The target is a TfoX N-terminal domain-containing protein from Anaerolineae, possibly just one domain of it: MIHNDIVEDLEVVLRVALSQVAPDAVLMTKRMFGGAGFFVYGKIFAAWFRNDRLSLKLSEIDREYLLSLDDTAQSMMSAYIDVPTAWLTDPDALAPWLERSLAYSVKGK

Our starting binder is a nanobody: QVQLQESGGGLVQAGGSLRLSCAASGSFVVIYRITWYRQAPGKQREWVATMGPRGETEYASSVEGRFTLSRDNAKNTVYLQMNSLKPEDTAVYYCNLRFLGVDYWGQGTQVTVSS

The two are predicted to dock like this:
Amino acid sequence: MIHNDIVEDLEVVLRVALSQVAPDAVLMTKRMFGGAGFFVYGKIFAAWFRNDRLSLKLSEIDREYLLSLDDTAQSMMSAYIDVPTAWLTDPDALAPWLERSLAYSVKGK
Amino acid sequence: QVQLQESGGGLVQAGGSLRLSCAASGSFVVIYRITWYRQAPGKQREWVATMGPRGETEYASSVEGRFTLSRDNAKNTVYLQMNSLKPEDTAVYYCNLRFLGVDYWGQGTQVTVSS
Repeated sequence: MIHNDIVEDLEVVLRVALSQVAPDAVLMTKRMFGGAGFFVYGKIFAAWFRNDRLSLKLSEIDREYLLSLDDTAQSMMSAYIDVPTAWLTDPDALAPWLERSLAYSVKGK
Repeated sequence: QVQLQESGGGLVQAGGSLRLSCAASGSFVVIYRITWYRQAPGKQREWVATMGPRGETEYASSVEGRFTLSRDNAKNTVYLQMNSLKPEDTAVYYCNLRFLGVDYWGQGTQVTVSS
């Protein structure tokens, strides 16, 4: 029986938005943290922590900005912020933040 | 948002074939898990077949061996090939996508199988 899986839904969300800012990136998912971690270039940049949210790993400045928006929250891991749920069906809104997450997570910024 | 549109229904003689299409469109295009249901007059909606995200398929026992799912990713469309049709296959056929906890439905396409 084929079951609905939020991790597979989030993989689709990320793949669509990544195509705008990192078209050569290959998304890799690992079950971890009791949820899932999402990787490109061997670095974790996003996670799902067994809730209805997608969390991005971001710089402190970017985390502070996101926390000023509606429908965001500090994730259980300090470097991660839950993004607005509306962005999960809006790749134009999500993609710039994936780019910021990749810059922080992959390049050490 | 995501919109689904079914097509390909019609009137066909028993033993005949039809191919239904479920095309997805919207603000972003996501077609990776599509389920077909059908509802005959006076009956409850019943599950027919499901295509999962990696192309895996499952079929109701009443249609297995006669119905086949396929996908064209370039057109964002899933097909239901219906062979060896029987009068009991007469129903309105609906496609469904469940994404991030939300169900998206098409409007349905009528299939009528005459004896």

Residues are numbered sequentially along each chain, without an antibody scheme. Every structure and outcome here comes from computation, not from measurement.

Let's look at the site. The target's helices present an acidic pair, Glu8 and Asp9, beside a largely nonpolar patch of Val12, Val13, Val16, Leu88, Thr89 and Pro91. The nanobody meets the acids with Arg33 of CDR1, and the patch with residues such as Phe28 of CDR1 and Phe99 and Leu100 of CDR3. Its CDR2 reaches the target's N-terminus. Each variant is built from, and compared with, the best design so far, which we call the reference. All substitutions are in the binder.

## Variant 1

Ser27Gly + Arg33His, both in CDR1, underperforms in silico. In the reference, Ser27 only grazes target Thr89, while Arg33 hydrogen-bonds to target Asn4 and forms salt bridges with Glu8 and Asp9. The variant has no reliable placement. A shorter, mostly neutral histidine probably cannot serve those acids, although glycine may also loosen the loop.

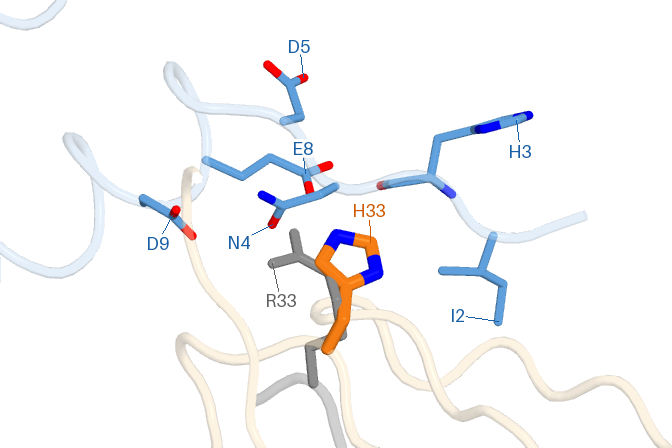
Arg33His is laid onto the earlier pose near target Asn4, Glu8 and Asp9, with the old side chain gray, the new one orange and target residues blue. Here and below, any dashes link polar atoms that lie close in one sampled model; the text goes by what most predictions agree on, which may be fewer bonds.

## Variant 2

Glu58Arg + Phe99Tyr comes out far behind in the prediction. Glu58, in CDR2, normally hydrogen-bonds to the backbone of target Met1 and Ile2, and Phe99 rests against target Asp9 and Val13. One substitution reverses a charge, and the other adds a hydroxyl near nonpolar surface. Either could hurt, and the new arrangement is too uncertain to tell us which.

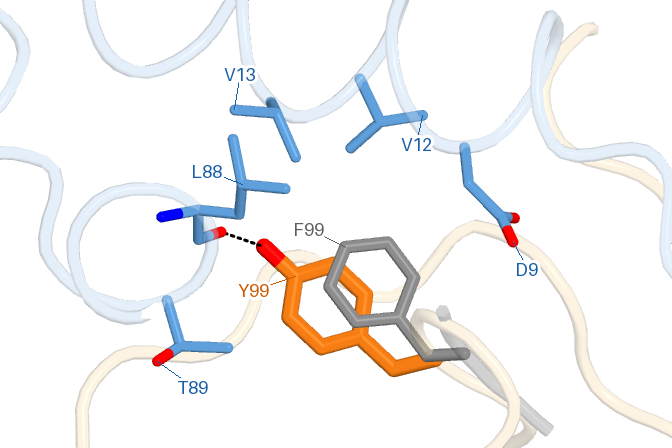
Phe99Tyr is shown with target Asp9, Val13 and Leu88.

## Variant 3

With Arg98Tyr + Phe99Asn, predicted binding is greatly reduced. These CDR3 neighbours originally touch target Asn4 through the arginine, and target Asp9 and Val13 through the phenyl ring. No dependable complex emerges. Perhaps it is costly to give up both a positive charge near an acidic surface and a broad packing face.

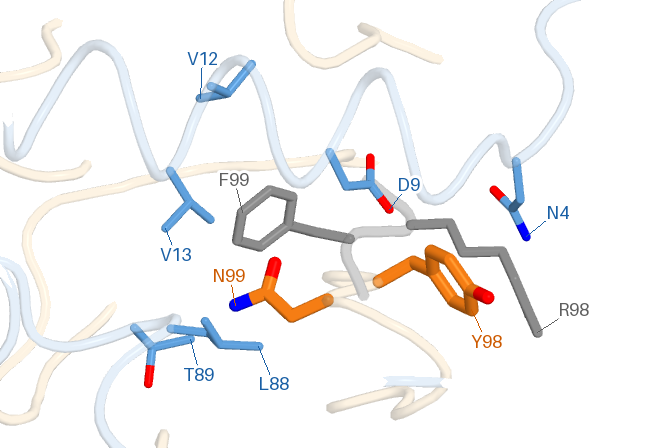
Arg98Tyr + Phe99Asn appears beside target Asn4, Asp9 and Val13.

## Variant 4

Phe28Leu is predicted to be tolerated, with no gain, so the reference stays. The phenyl ring lies against target Val16, Thr89 and Pro91, whereas leucine just brushes Val16 and Pro91. Binder Val30 also loses its contact with target Val12. Since the thinner packing costs so little, a ring at position 28 seems dispensable.

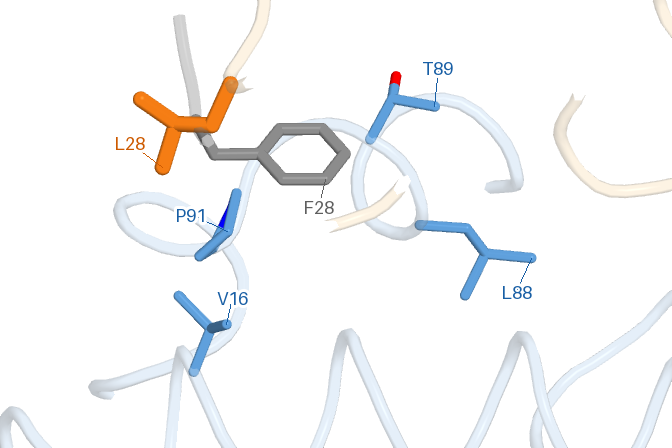
Phe28Leu is shown near target Val16, Thr89 and Pro91.

## Variant 5

Leu100His is predicted to be severely damaging. In the reference, this CDR3 leucine sits against target Asp9 and Leu88, and its backbone hydrogen-bonds to Asp9. With histidine, the binder finds no convincing position. Here we can blame a single substitution, and the likely reason is that a flat, polar ring fits poorly where a branched hydrocarbon sat.

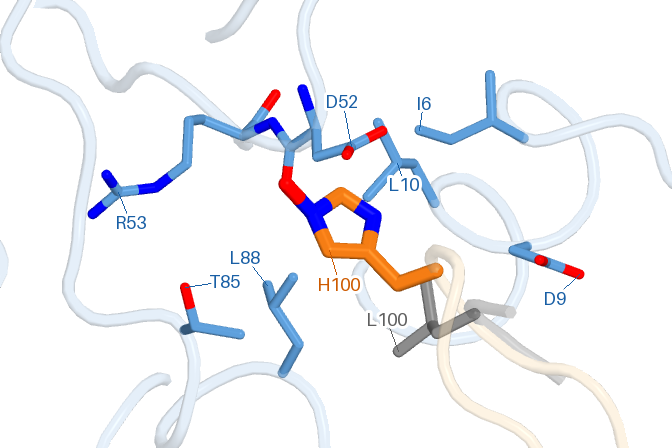
Leu100His appears among target Ile6, Asp9, Leu10 and Leu88.

## Variant 6

Arg98Gln + Phe99Asn underperforms badly in silico. Again we replace the arginine beside target Asn4 and the ring on target Asp9 and Val13, and again the complex is unresolved. Asparagine at 99 is the shared suspect with variant 3, but both variants also remove Arg98, so we cannot separate the two causes.

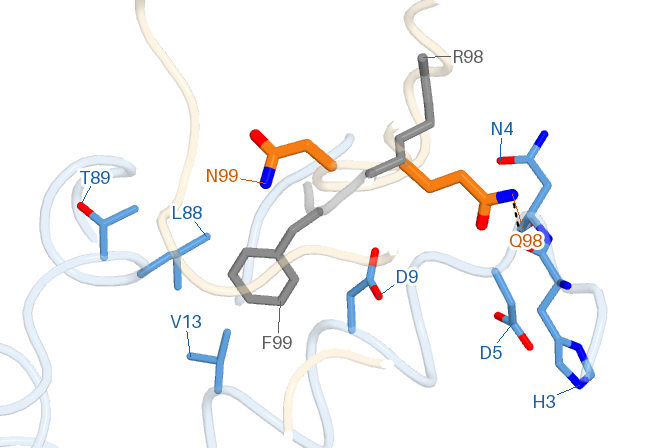
Arg98Gln + Phe99Asn is drawn with target Asn4, Asp9 and Val13.

## Variant 7

Phe28Tyr + Glu58Trp comes out behind in the prediction. Tyrosine adds a hydroxyl to a ring that faced target Val16, Thr89 and Pro91, while tryptophan removes the carboxylate that lay by the backbone of target Met1 and Ile2. Both are plausible costs, but we have no trustworthy view of the new contacts.

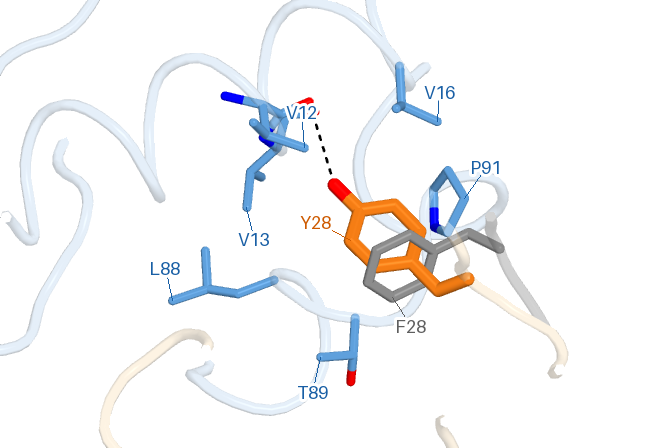
Phe28Tyr is shown beside target Val16, Thr89 and Pro91.

## Variant 8

Tyr32Arg leaves predicted binding essentially unchanged, and is not kept. The CDR1 tyrosine hydrogen-bonds to target Asp9 and leans on Val12. Arginine still reaches Val12, hydrogen-bonds to target Asn4, and forms salt bridges with Glu8 and Asp9. But notice that binder Arg33 loses those same salt bridges. One arginine appears simply to take over the other's job.

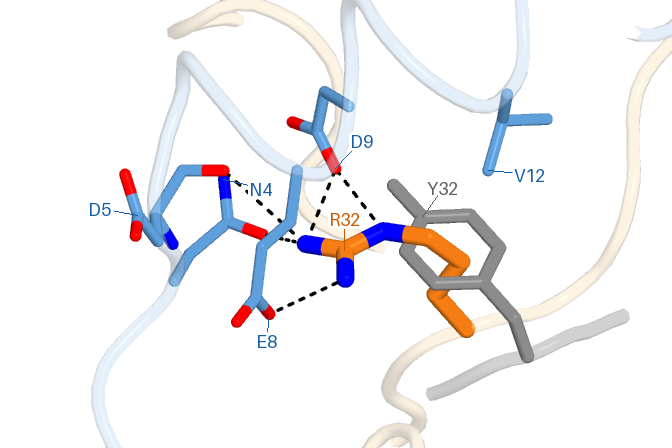
Tyr32Arg appears with target Asn4, Glu8, Asp9 and Val12.

## Variant 9

Ile31Leu + Phe99His outperforms the starting design in silico and becomes the reference. In CDR1, Ile31 has no consistent target contact, but leucine, branching farther from the backbone, settles against target Val13, Val16, Thr89 and Pro91. His99 stays against target Asp9 and trades the Val13 contact for a hydrogen bond to the backbone of target Leu88.

The surroundings adjust too. Binder Pro53 and Leu100 gain contacts with target Val12 and Ile6 respectively, and binder Arg33 bonds to the backbone of target His3. Meanwhile, binder Phe28 and Val30 give up some packing, and Tyr32 loses its hydrogen bond to target Asp9. Either substitution, or both, could be responsible for the gain.

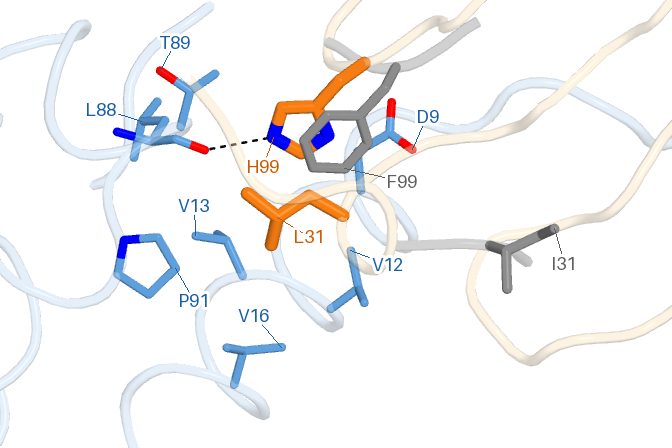
Ile31Leu + Phe99His is shown with target Asp9, Val13, Val16, Leu88, Thr89 and Pro91.

## Variant 10

For Tyr32Leu + Leu100Met, predicted binding is sharply reduced. Tyr32 now only skims target Thr89, whereas Leu100 nestles among target Ile6, Asp9, Leu10 and Leu88. The variant cannot be placed reliably. Given variant 5, I suspect position 100 needs leucine's shape as well as its hydrophobicity, though losing the tyrosine may contribute.

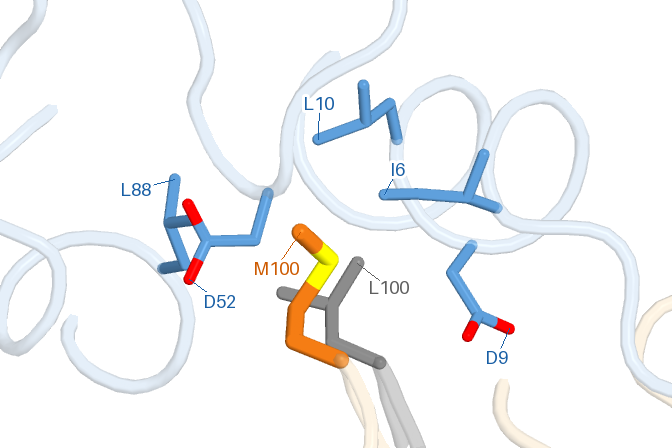
Leu100Met is drawn among target Ile6, Asp9, Leu10 and Leu88.

## Variant 11

Glu58Asp comes out level in the prediction, so we keep glutamate. The shorter acid still lies against target Met1 and Ile2, retaining the hydrogen bond to the backbone of Met1 but dropping the one to Ile2. That second bond apparently matters little.

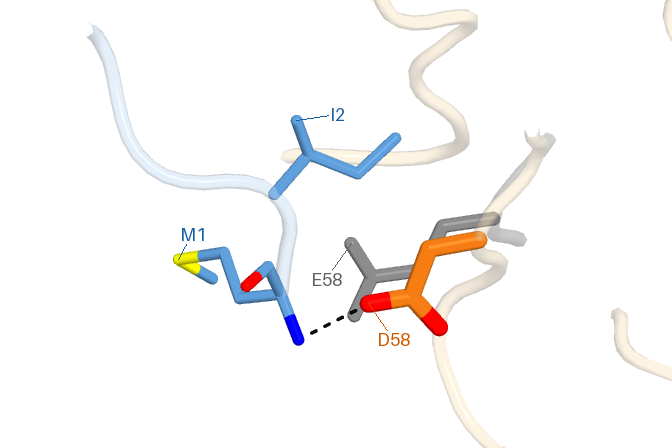
Glu58Asp appears next to target Met1 and Ile2.

## Variant 12

Leu31His + His99Trp underperforms by a wide margin in silico. A polar ring replaces the leucine covering the target's nonpolar patch, and a much larger ring replaces the histidine bonded to the backbone of target Leu88. With no credible complex to inspect, we can only infer a mismatch of polarity, of size, or of both.

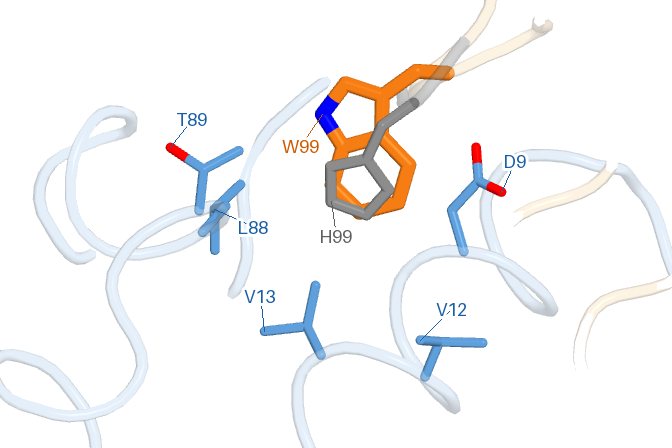
His99Trp is shown near target Asp9, Val13, Leu88 and Thr89.

## Variant 13

Arg33Lys + Glu58Pro is predicted to be highly damaging. Here the reference's Arg33 hydrogen-bonds to target His3 and Asn4 and pairs with Glu8, while Glu58 holds the target's first two residues. Lysine keeps the charge but lacks arginine's broad hydrogen-bonding head, and proline may distort the binder's backbone. The new contacts are uncertain, so either explanation remains open.

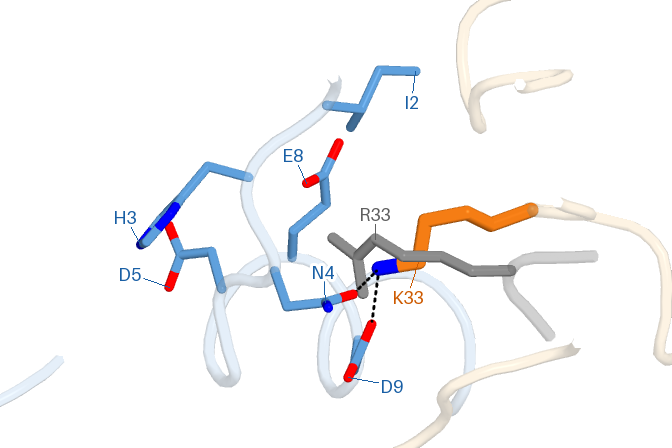
Arg33Lys is drawn with target His3, Asn4, Glu8 and Asp9.

## Variant 14

With Phe28Pro, predicted binding is improved, and we carry it forward. Phenylalanine by now rests only on target Pro91, and proline does the same. Binder Arg33 actually loses its bond to the backbone of target His3 and its packing against Asn4. The contacts do not explain this gain; possibly proline steadies CDR1 in a useful shape.

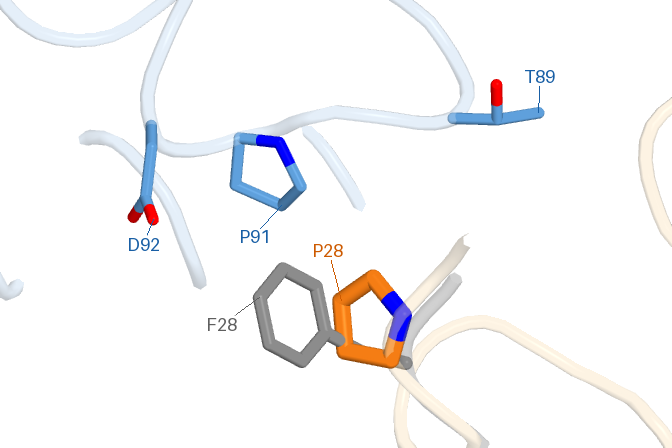
Phe28Pro appears beside target Thr89, Pro91 and Asp92.

## Variant 15

Gly101Ala + Tyr104Val comes out ahead in the prediction and is our new reference. Gly101 has only a glancing contact with target Asp9, Tyr104 has no steady contact, and neither replacement engages the target. Elsewhere, binder Arg33 regains its salt bridge with target Asp9. The benefit may therefore be indirect, through the shape of CDR3, and we cannot assign it to one substitution.

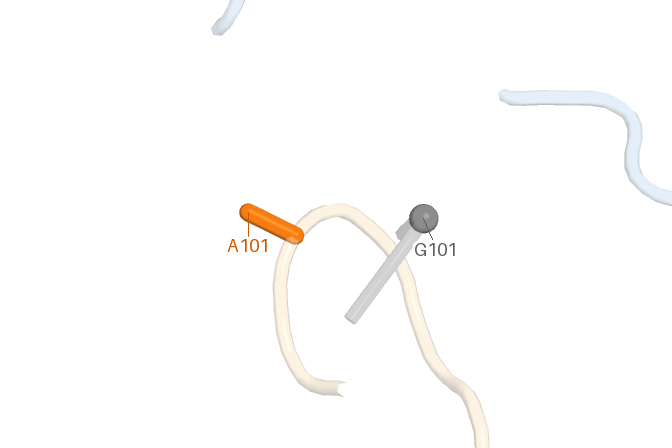
Gly101Ala is shown with no target residue close enough to be drawn.

## Variant 16

Arg33Gln + Arg54Ile falls far behind in the prediction. In the reference, Arg33 pairs with target Glu8 and Asp9 and hydrogen-bonds to Asn4. Arg54, in CDR2, pairs with target Glu11 but sits near the like charge of target Arg15. The variant has no well-defined docking, plausibly because neutral side chains cannot replace those salt bridges.

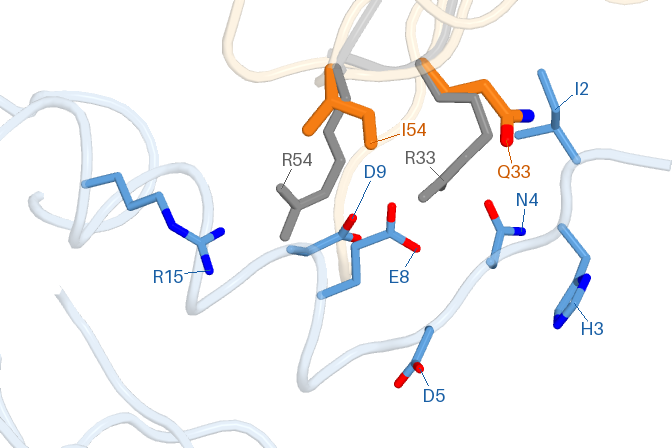
Arg33Gln + Arg54Ile is laid onto the earlier pose, with target Asn4, Glu8, Asp9 and Arg15.

## Variant 17

Thr50Lys + Arg54Gly is predicted to be advantageous, and both CDR2 substitutions join the reference. We lose Thr50's contact with target Ile2 and Arg54's salt bridge with target Glu11, and neither new residue makes a lasting contact. But like-charge pairings disappear as well: binder Arg54 with target Arg15, and binder Glu56 with target Glu8. Relief of repulsion may outweigh the losses. Because Arg54 can go here, Arg33Gln looks the likelier culprit in variant 16.

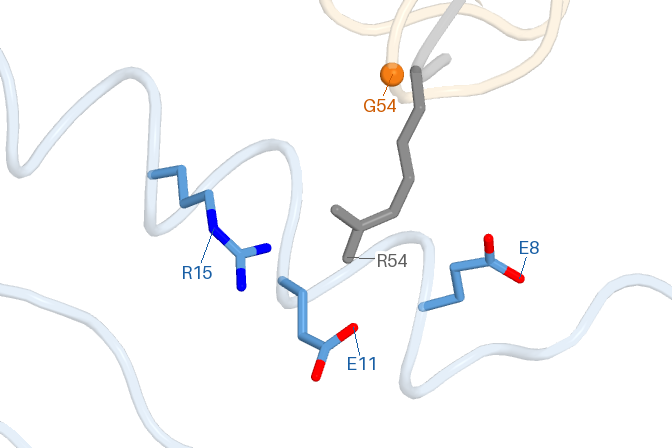
Arg54Gly is drawn with target Glu8, Glu11 and Arg15.

## Variant 18

Ser27Arg + Arg33Ser strongly underperforms in silico. The reference's Ser27 now hydrogen-bonds to the backbone of target Thr89, and Arg33 bridges to target Glu8 and Asp9. We get no reliable structure for the variant. Serine at 33 cannot supply those salt bridges, and arginine at 27 may crowd a close backbone contact, so both could contribute.

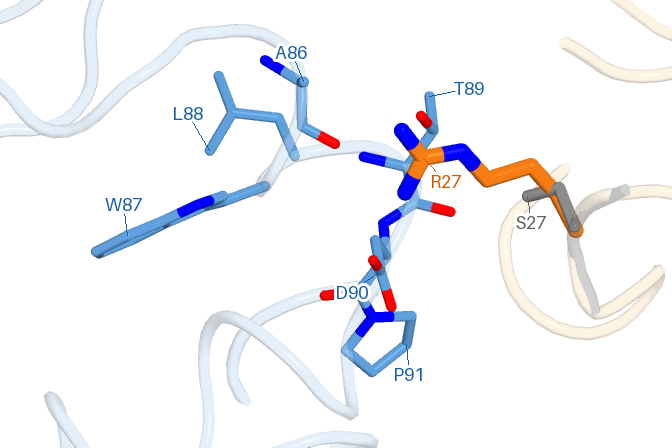
Ser27Arg is laid onto the earlier pose near target Thr89, Asp90 and Pro91.

## Variant 19

With His99Phe + Val102Glu, predicted binding is reduced, and the reference stands. Phenylalanine touches target Asp9, Val13, Leu88 and Thr89, but forfeits histidine's hydrogen bond to the Leu88 backbone. Binder Leu100 also loses contact with target Leu10. Position 102 merely brushes target Thr89 either way. Broader packing seems not to repay these losses, although the added negative charge could also matter.

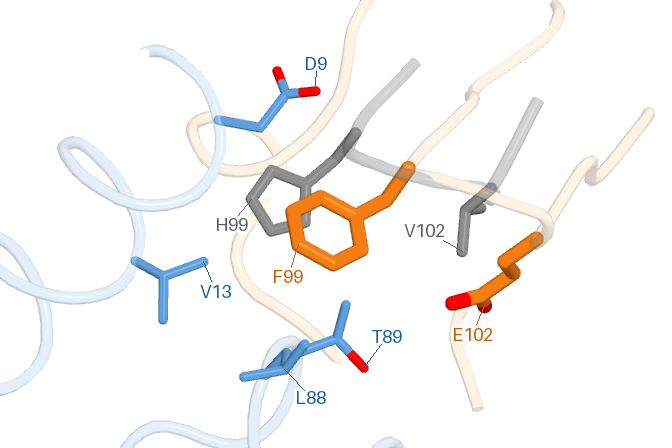
His99Phe + Val102Glu appears with target Asp9, Val13, Leu88 and Thr89.

## What this target wants

The best design overall is variant 17, which comes out far ahead of the start in the prediction. It carries Phe28Pro + Ile31Leu + Thr50Lys + Arg54Gly + Phe99His + Gly101Ala + Tyr104Val, and its interface is modelled with confidence.

Here is its sequence: QVQLQESGGGLVQAGGSLRLSCAASGSPVVLYRITWYRQAPGKQREWVAKMGPGGETEYASSVEGRFTLSRDNAKNTVYLQMNSLKPEDTAVYYCNLRHLAVDVWGQGTQVTVSS

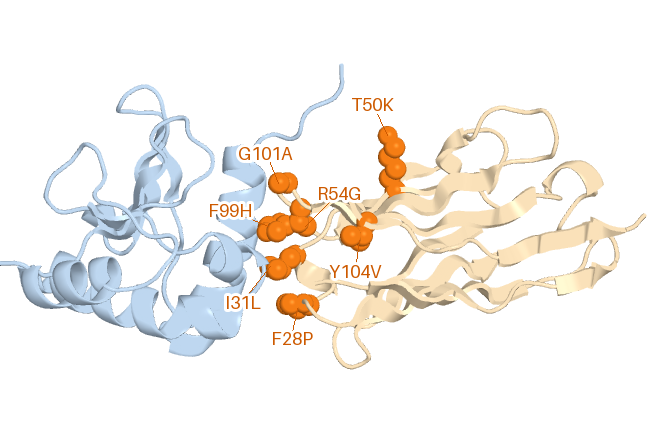
The whole final complex is shown with the target pale blue, the binder pale orange, and side chains that differ from the start as orange spheres.

The predictions favor a binder that covers the nonpolar patch while answering the acids beside it. Two leucines do much of the covering: Leu31 on target Val12, Val13, Val16, Thr89 and Pro91, and Leu100 among target Ile6, Asp9, Leu10 and Leu88, with its backbone bonded to Asp9. Arginine at 33 pairs with target Glu8 and Asp9, and every variant replacing it falls behind, though always with a second substitution. At 99, the preference appears to be a compact ring that can hydrogen-bond to the backbone of target Leu88.

Around that core, small side chains suffice: Ser27 bonds to the backbone of target Thr89, while Pro28 and Pro53 rest on target Pro91 and Val12 respectively. The predictions argue against histidine in place of Leu100 and, less directly, against a polar residue at 31, larger rings at 99, the loss of Arg33, and like charges facing each other around CDR2. They also favor judging each new contact by the whole interface, since it may only displace a neighbour's.